The target was a DUF7716 domain-containing protein.

Target sequence: MKTIKGFDGLLVIYKELEDAMGFFVDPDFKNEINCINDATYYLSETRDEDFDMEEMEDEYKTWLDYQTFRAIIDNKLEHHPNATRDELLEAVVYYLEEDDFLD

Starting antibody Fv: VH: EVQLVQSGAEVKKPGSSVKVSCKASGYTFSNSAISWVRQAPGQGLEWMGEIFLVFETPYYAQKFQGRVTITADESTSTAYMELSSLRSEDTAVYYCAREDLLVEENSLYWGQGTLVTVSS VL: NFMLTQPHSVSESPGKTVTISCTRSSGDISRHHNQWYQQRPGSAPTTVIYRHSNRQSGVPDRFSGSIDSSSNSASLTISGLKTEDEADYYCQSDDFSENLSVFGGGTKLTVL

All structures and outcomes here were computed predictions of the binding interface, not measurements.

The first mutant was L:S97F (H: and L: mark the binder's heavy and light chains, target residues have no prefix, and each chain is numbered sequentially). Its predicted effect on binding was strongly unfavorable, so the starting design remained the reference, the best design so far. In CDR-L3, L:S97 had only grazed N34 and N37. With phenylalanine there, the complex could not be modelled reliably, perhaps because a bulky ring did not fit beside these polar residues.

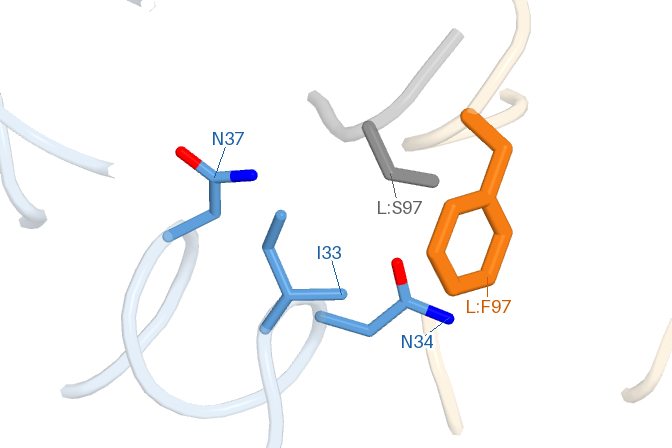
L:S97F laid onto the earlier design's pose, with the old side chain in gray, the new one in orange, and target residues I33, N34 and N37 in blue. Only one of the repeated predictions is pictured each time, with dashes for its possible hydrogen bonds; the text goes by what most predictions agree on, which may be fewer bonds.

H:D100G was likely a setback for predicted binding and was dropped. Neither residue at this CDR-H3 position held a steady contact with the target, so contacts did not explain the result. Glycine frees the backbone and may have loosened the loop.

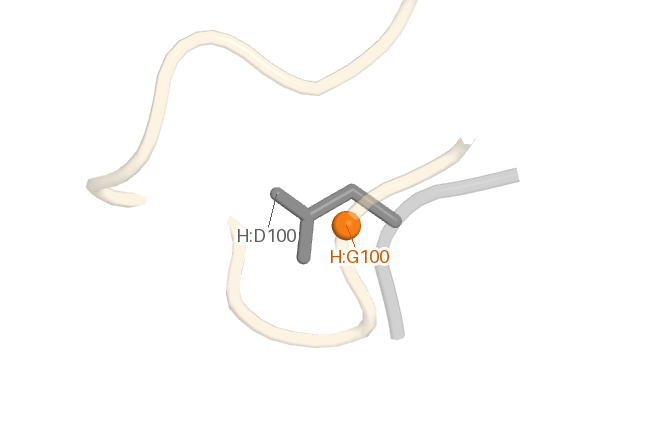
H:D100G, with no target residue close enough to be drawn.

Checked in silico, H:L102I looked like a wash, and leucine stayed. Both isomers rested against I4, V12 and I13, although the neighboring H:L101 lost its packing against K5. This hydrophobic patch apparently accepted either branching pattern from CDR-H3.

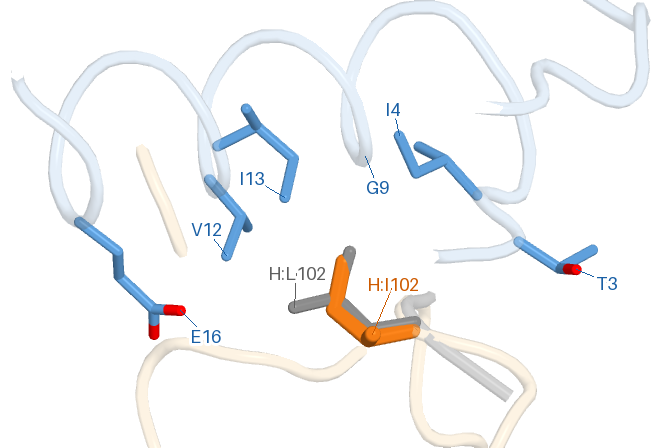
H:L102I among target residues including I4, V12 and I13.

The H:T28D/H:F52M/H:L101V mutant was compared with the reference, and its predicted binding was judged far worse. Previously, H:T28 in CDR-H1 had brushed E16, and H:F52 in CDR-H2 had leaned on D8. H:L101 had lain against K5, D8 and G9 and shared a main-chain hydrogen bond with K5. The mutant gave no dependable binding arrangement and was discarded, with no way to divide the blame among its edits.

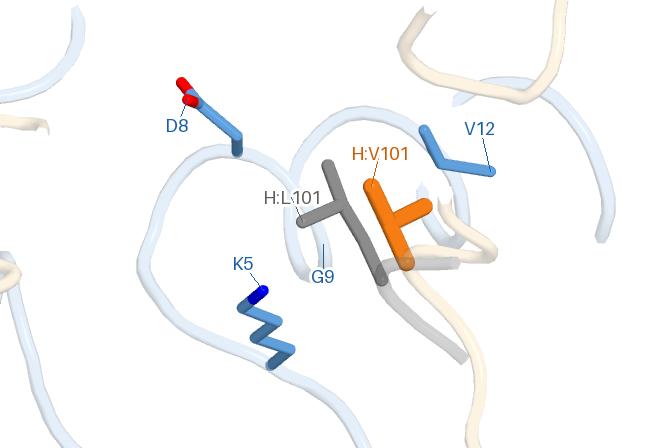
H:L101V beside target residues K5, D8, G9 and V12.

For H:F52N alone, the computed effect on binding was strongly unfavorable, and the reference stood. Once a small amide replaced the ring that had covered D8, the antibody could not be placed with confidence. This suggested that the position needed a broad packing surface, even opposite a charged residue.

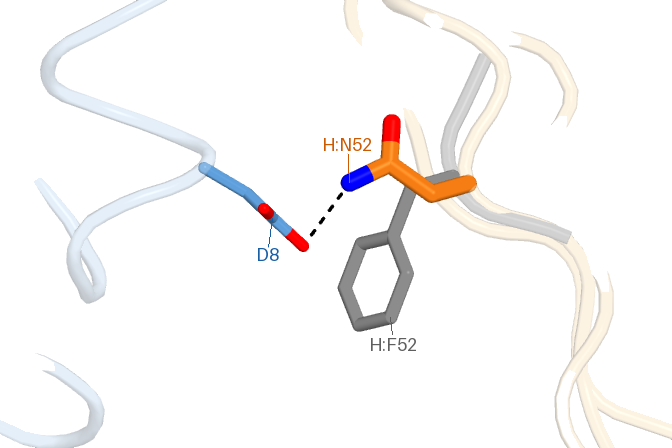
H:F52N beside target residue D8.

H:D100G/H:V103E/L:H33Y was likely a wash for predicted binding and was not adopted. H:G100 made no lasting contact, and H:E103 only skimmed T3, as valine had. In CDR-L1, L:Y33 exchanged histidine's faint contact with D38 for a hydrogen bond to T40, while L:R31 gained a salt bridge to D28. Since H:D100G alone had hurt, the other edits may together have offset its cost.

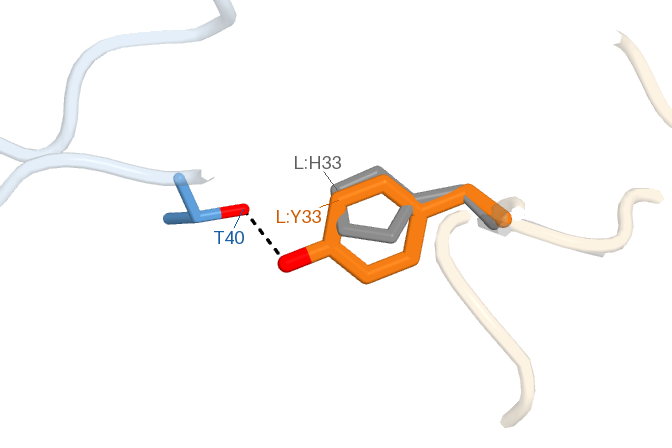
L:H33Y near target residue T40, with the old binder laid onto the new pose.

In silico, H:V54Y looked like a major downgrade and was rejected. H:V54 in CDR-H2 had nestled against the helical residues L11, V12 and K15, with a backbone hydrogen bond to K15. Tyrosine left no trustworthy model of the complex, plausibly because it was too large for a spot that fitted valine.

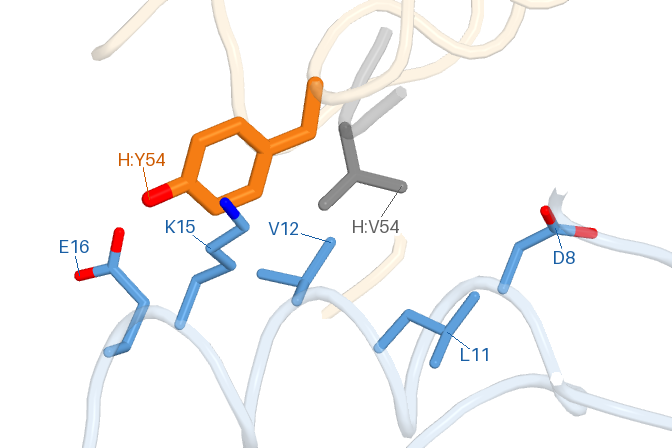
H:V54Y among target residues including L11, V12 and K15.

The H:S30Y/H:V103D/L:F96S mutant was weighed against the reference, and its predicted binding was judged better. In CDR-H1, serine had scarcely reached V12, whereas H:Y30 lay against V12 and E16 and hydrogen-bonded to E16. H:D103 stayed at the fringe of T3. In CDR-L3, L:S96 preserved phenylalanine's packing against D38, added a hydrogen bond to the backbone of N34, and bonded to N37 through its own backbone.

Tyrosine offers both a ring and a hydroxyl to a mixed surface, and serine suits a polar one, so either could have helped, but no edit was tested alone. All three entered the new reference.

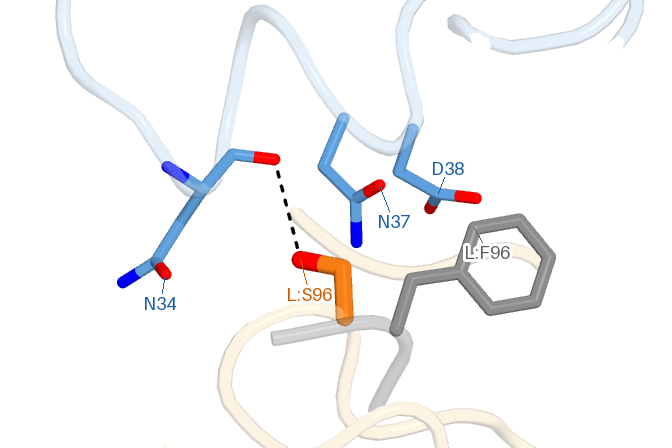
L:F96S beside target residues N34, N37 and D38.

The predicted effect of H:Y30L/H:T57E/L:R51L on binding was unfavorable, and none of it was kept. H:L30 gave up tyrosine's hold on E16 and hardly reached V12. H:E57 in CDR-H2 and L:L51 in CDR-L2 settled against R85 and K5, respectively, which their predecessors had only brushed. Elsewhere, L:S96 gained a hydrogen bond to D38, while H:V54 lost packing against D8 and L:N99 lost a hydrogen bond to N37. Removing the tyrosine was a plausible cause, though the other edits could have contributed.

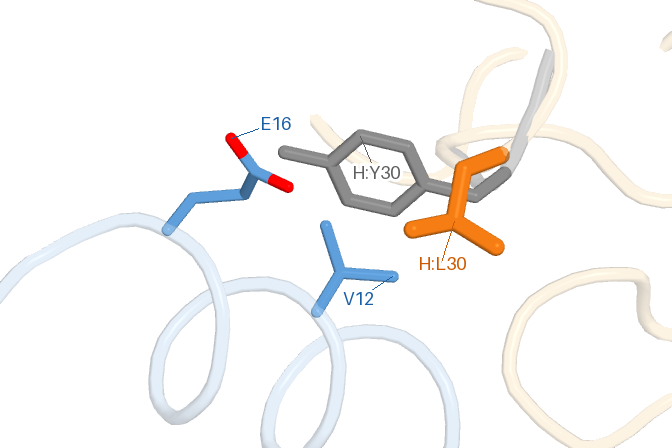
H:Y30L beside target residues V12 and E16.

H:F52Y/H:L102H/L:S96R was likely a severe setback for predicted binding and was set aside. H:Y52 still covered D8. H:H102 kept V12 and I13 and gained packing and a hydrogen bond with E16, but let go of I4. L:R96 replaced serine's contacts with a backbone hydrogen bond to D38.

Around them, H:Y30 shifted from V12 to K15, L:N99 lost its bond to N37, L:H33 met K5, and L:R31 formed a salt bridge with D28. New contacts thus did not guarantee a gain. A polar histidine on the hydrophobic patch may have been costly, but its effect was not isolated.

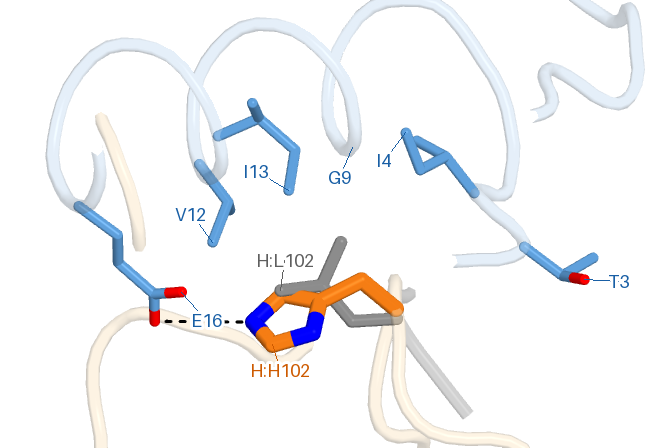
H:L102H among target residues including I4, V12, I13 and E16.

Checked computationally, H:F55P looked like an upgrade and joined the reference. In CDR-H2, phenylalanine had spanned L11, K15, R85 and L88, whereas proline met only R85. The contacts of H:V54 with D8 and L:N99 with N37 also disappeared. However, H:Y30 now reached K15, and the framework residue H:E74 formed a salt bridge with it. Proline may have shaped the loop, or cleared space, so that other residues could engage this lysine.

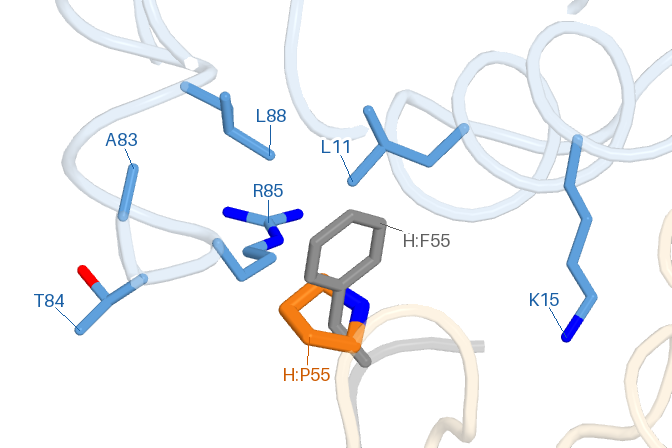
H:F55P among target residues including L11, K15, R85 and L88.

When H:D100P was compared with the reference, its predicted binding was judged better, and it was carried forward. Aspartate had by then acquired a backbone hydrogen bond to K5, a residue that proline only grazed. In exchange, H:D103 paired its backbone with that of T3 and L:S96 hydrogen-bonded to D38, while H:E104 came away from T3. With glycine alone unfavorable and proline favorable, a reasonable inference was that a stiffer CDR-H3 aligned better with the target's strand.

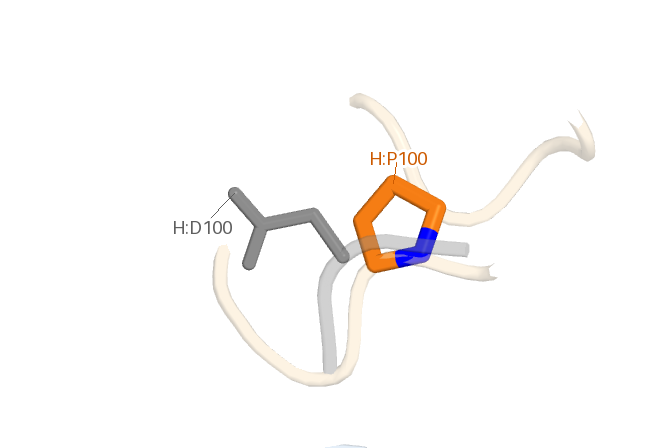
H:D100P, with no target residue near enough to appear.

The computed effect of L:S96Y on binding was about neutral, so serine remained. Tyrosine lost serine's hydrogen bond to D38 but lay against both N37 and D38, and L:H33 picked up contact with K5. Added packing may have balanced the missing bond at a site that tolerated both small and aromatic side chains.

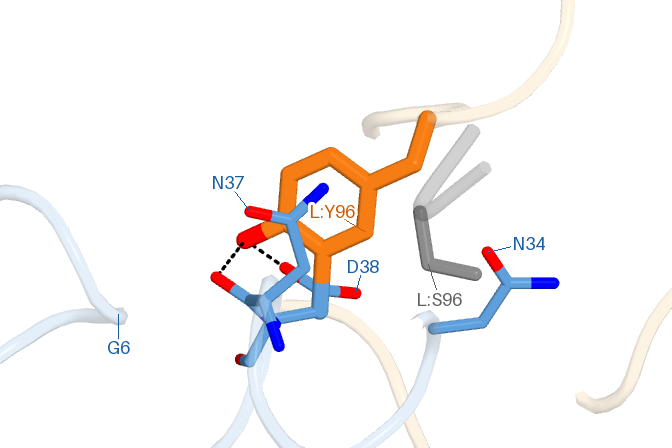
L:S96Y beside target residues G6, N34, N37 and D38.

The reversion H:P55F was likely a large setback for predicted binding, and proline was retained. Phenylalanine kept R85 and recovered L11 and L88, though not K15, and H:D103 gained packing against T3. These added contacts did not explain the loss, but the result agreed with the idea that proline helped through loop shape.

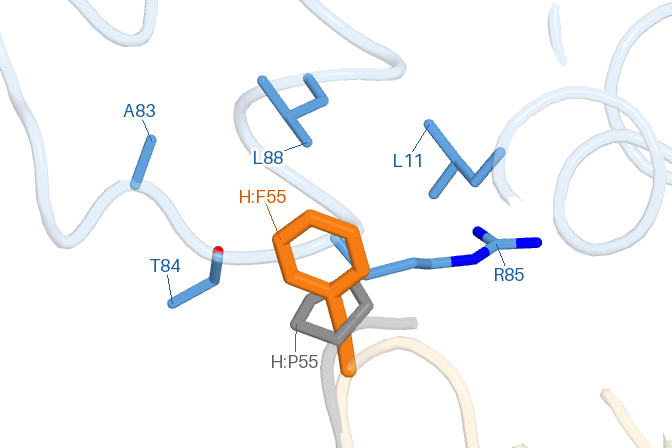
H:P55F among target residues including L11, R85 and L88.

In silico, H:E99Q looked like a wash, leaving the reference unchanged. Glutamate in CDR-H3 had both rested against K5 and formed a salt bridge with it. Glutamine, similar in shape but neutral, kept only the packing. The charge seemed to add little, perhaps because the cost of shedding water offset the attraction.

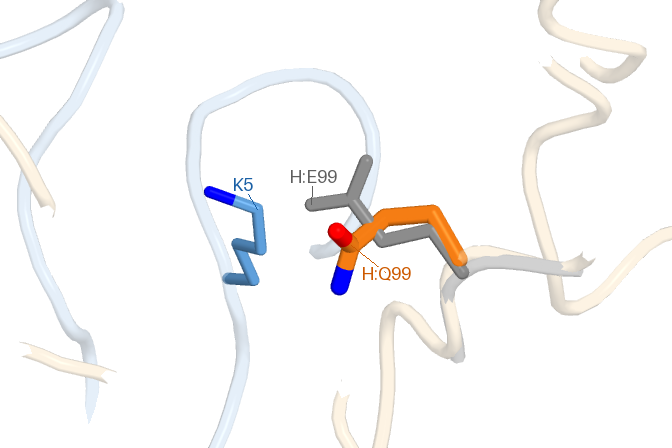
H:E99Q beside target residue K5.

The H:L101Y mutant was set against the reference, and its predicted binding was judged far worse, so leucine stayed. H:L101 had fitted against K5 and D8 while bonding to K5 backbone to backbone. No reliable complex emerged with tyrosine, whose larger ring may have prevented that close approach.

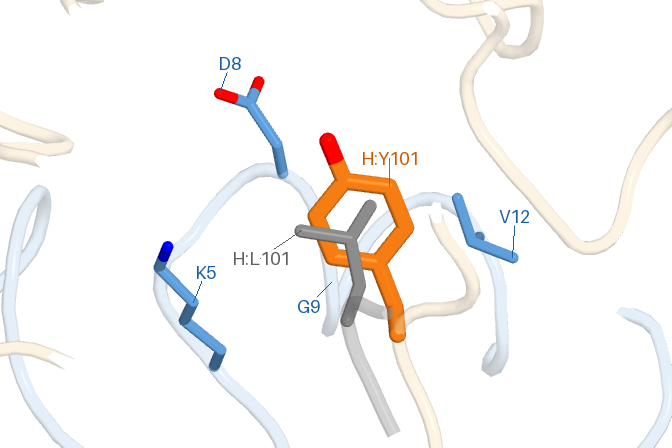
H:L101Y beside target residues K5, D8, G9 and V12.

The best design overall carried H:S30Y/H:F55P/H:D100P/H:V103D/L:F96S. Its predicted binding was far better than that of the start, and its interface was modelled with confidence.

Final sequence: VH: EVQLVQSGAEVKKPGSSVKVSCKASGYTFYNSAISWVRQAPGQGLEWMGEIFLVPETPYYAQKFQGRVTITADESTSTAYMELSSLRSEDTAVYYCAREPLLDEENSLYWGQGTLVTVSS VL: NFMLTQPHSVSESPGKTVTISCTRSSGDISRHHNQWYQQRPGSAPTTVIYRHSNRQSGVPDRFSGSIDSSSNSASLTISGLKTEDEADYYCQSDDSSENLSVFGGGTKLTVL

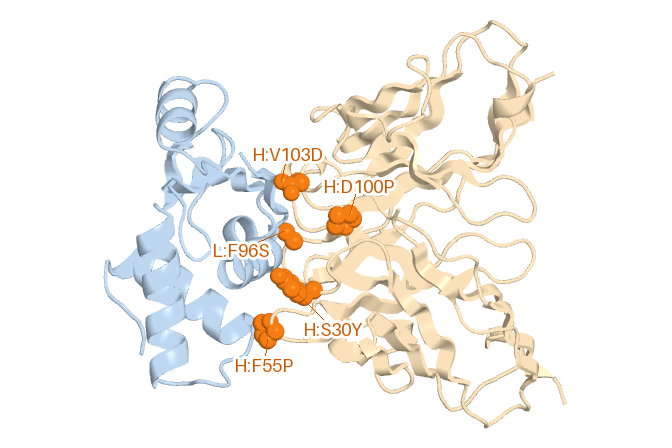
The whole final complex, with the target in pale blue, the binder in pale orange, and side chains that differ from the start as orange spheres.

For this target, the predictions favored an interface carried mainly by the heavy chain. Along the helix from D8 to E16, they favored tyrosine at H:30, phenylalanine at H:52 and a compact valine at H:54, with H:E74 paired to K15. The patch formed by I4, V12 and I13 suited an aliphatic side chain at H:102, either leucine or isoleucine. The target's strand was held at K5 and T3 by the backbones of H:L101 and H:D103. Prolines at H:55 and H:100 were the only gains traced to single edits, probably acting through loop shape, while H:Y30, H:D103 and L:S96 succeeded as a group.

The predictions left some freedom at H:99, where glutamine matched glutamate, and at L:96, where tyrosine matched serine. They argued against the large aromatics tried at H:54, H:101 and L:97, asparagine at H:52, glycine at H:100 and a return to phenylalanine at H:55. Overall, they favored side chains sized to their sites and apparently well-ordered loops over simply adding contacts.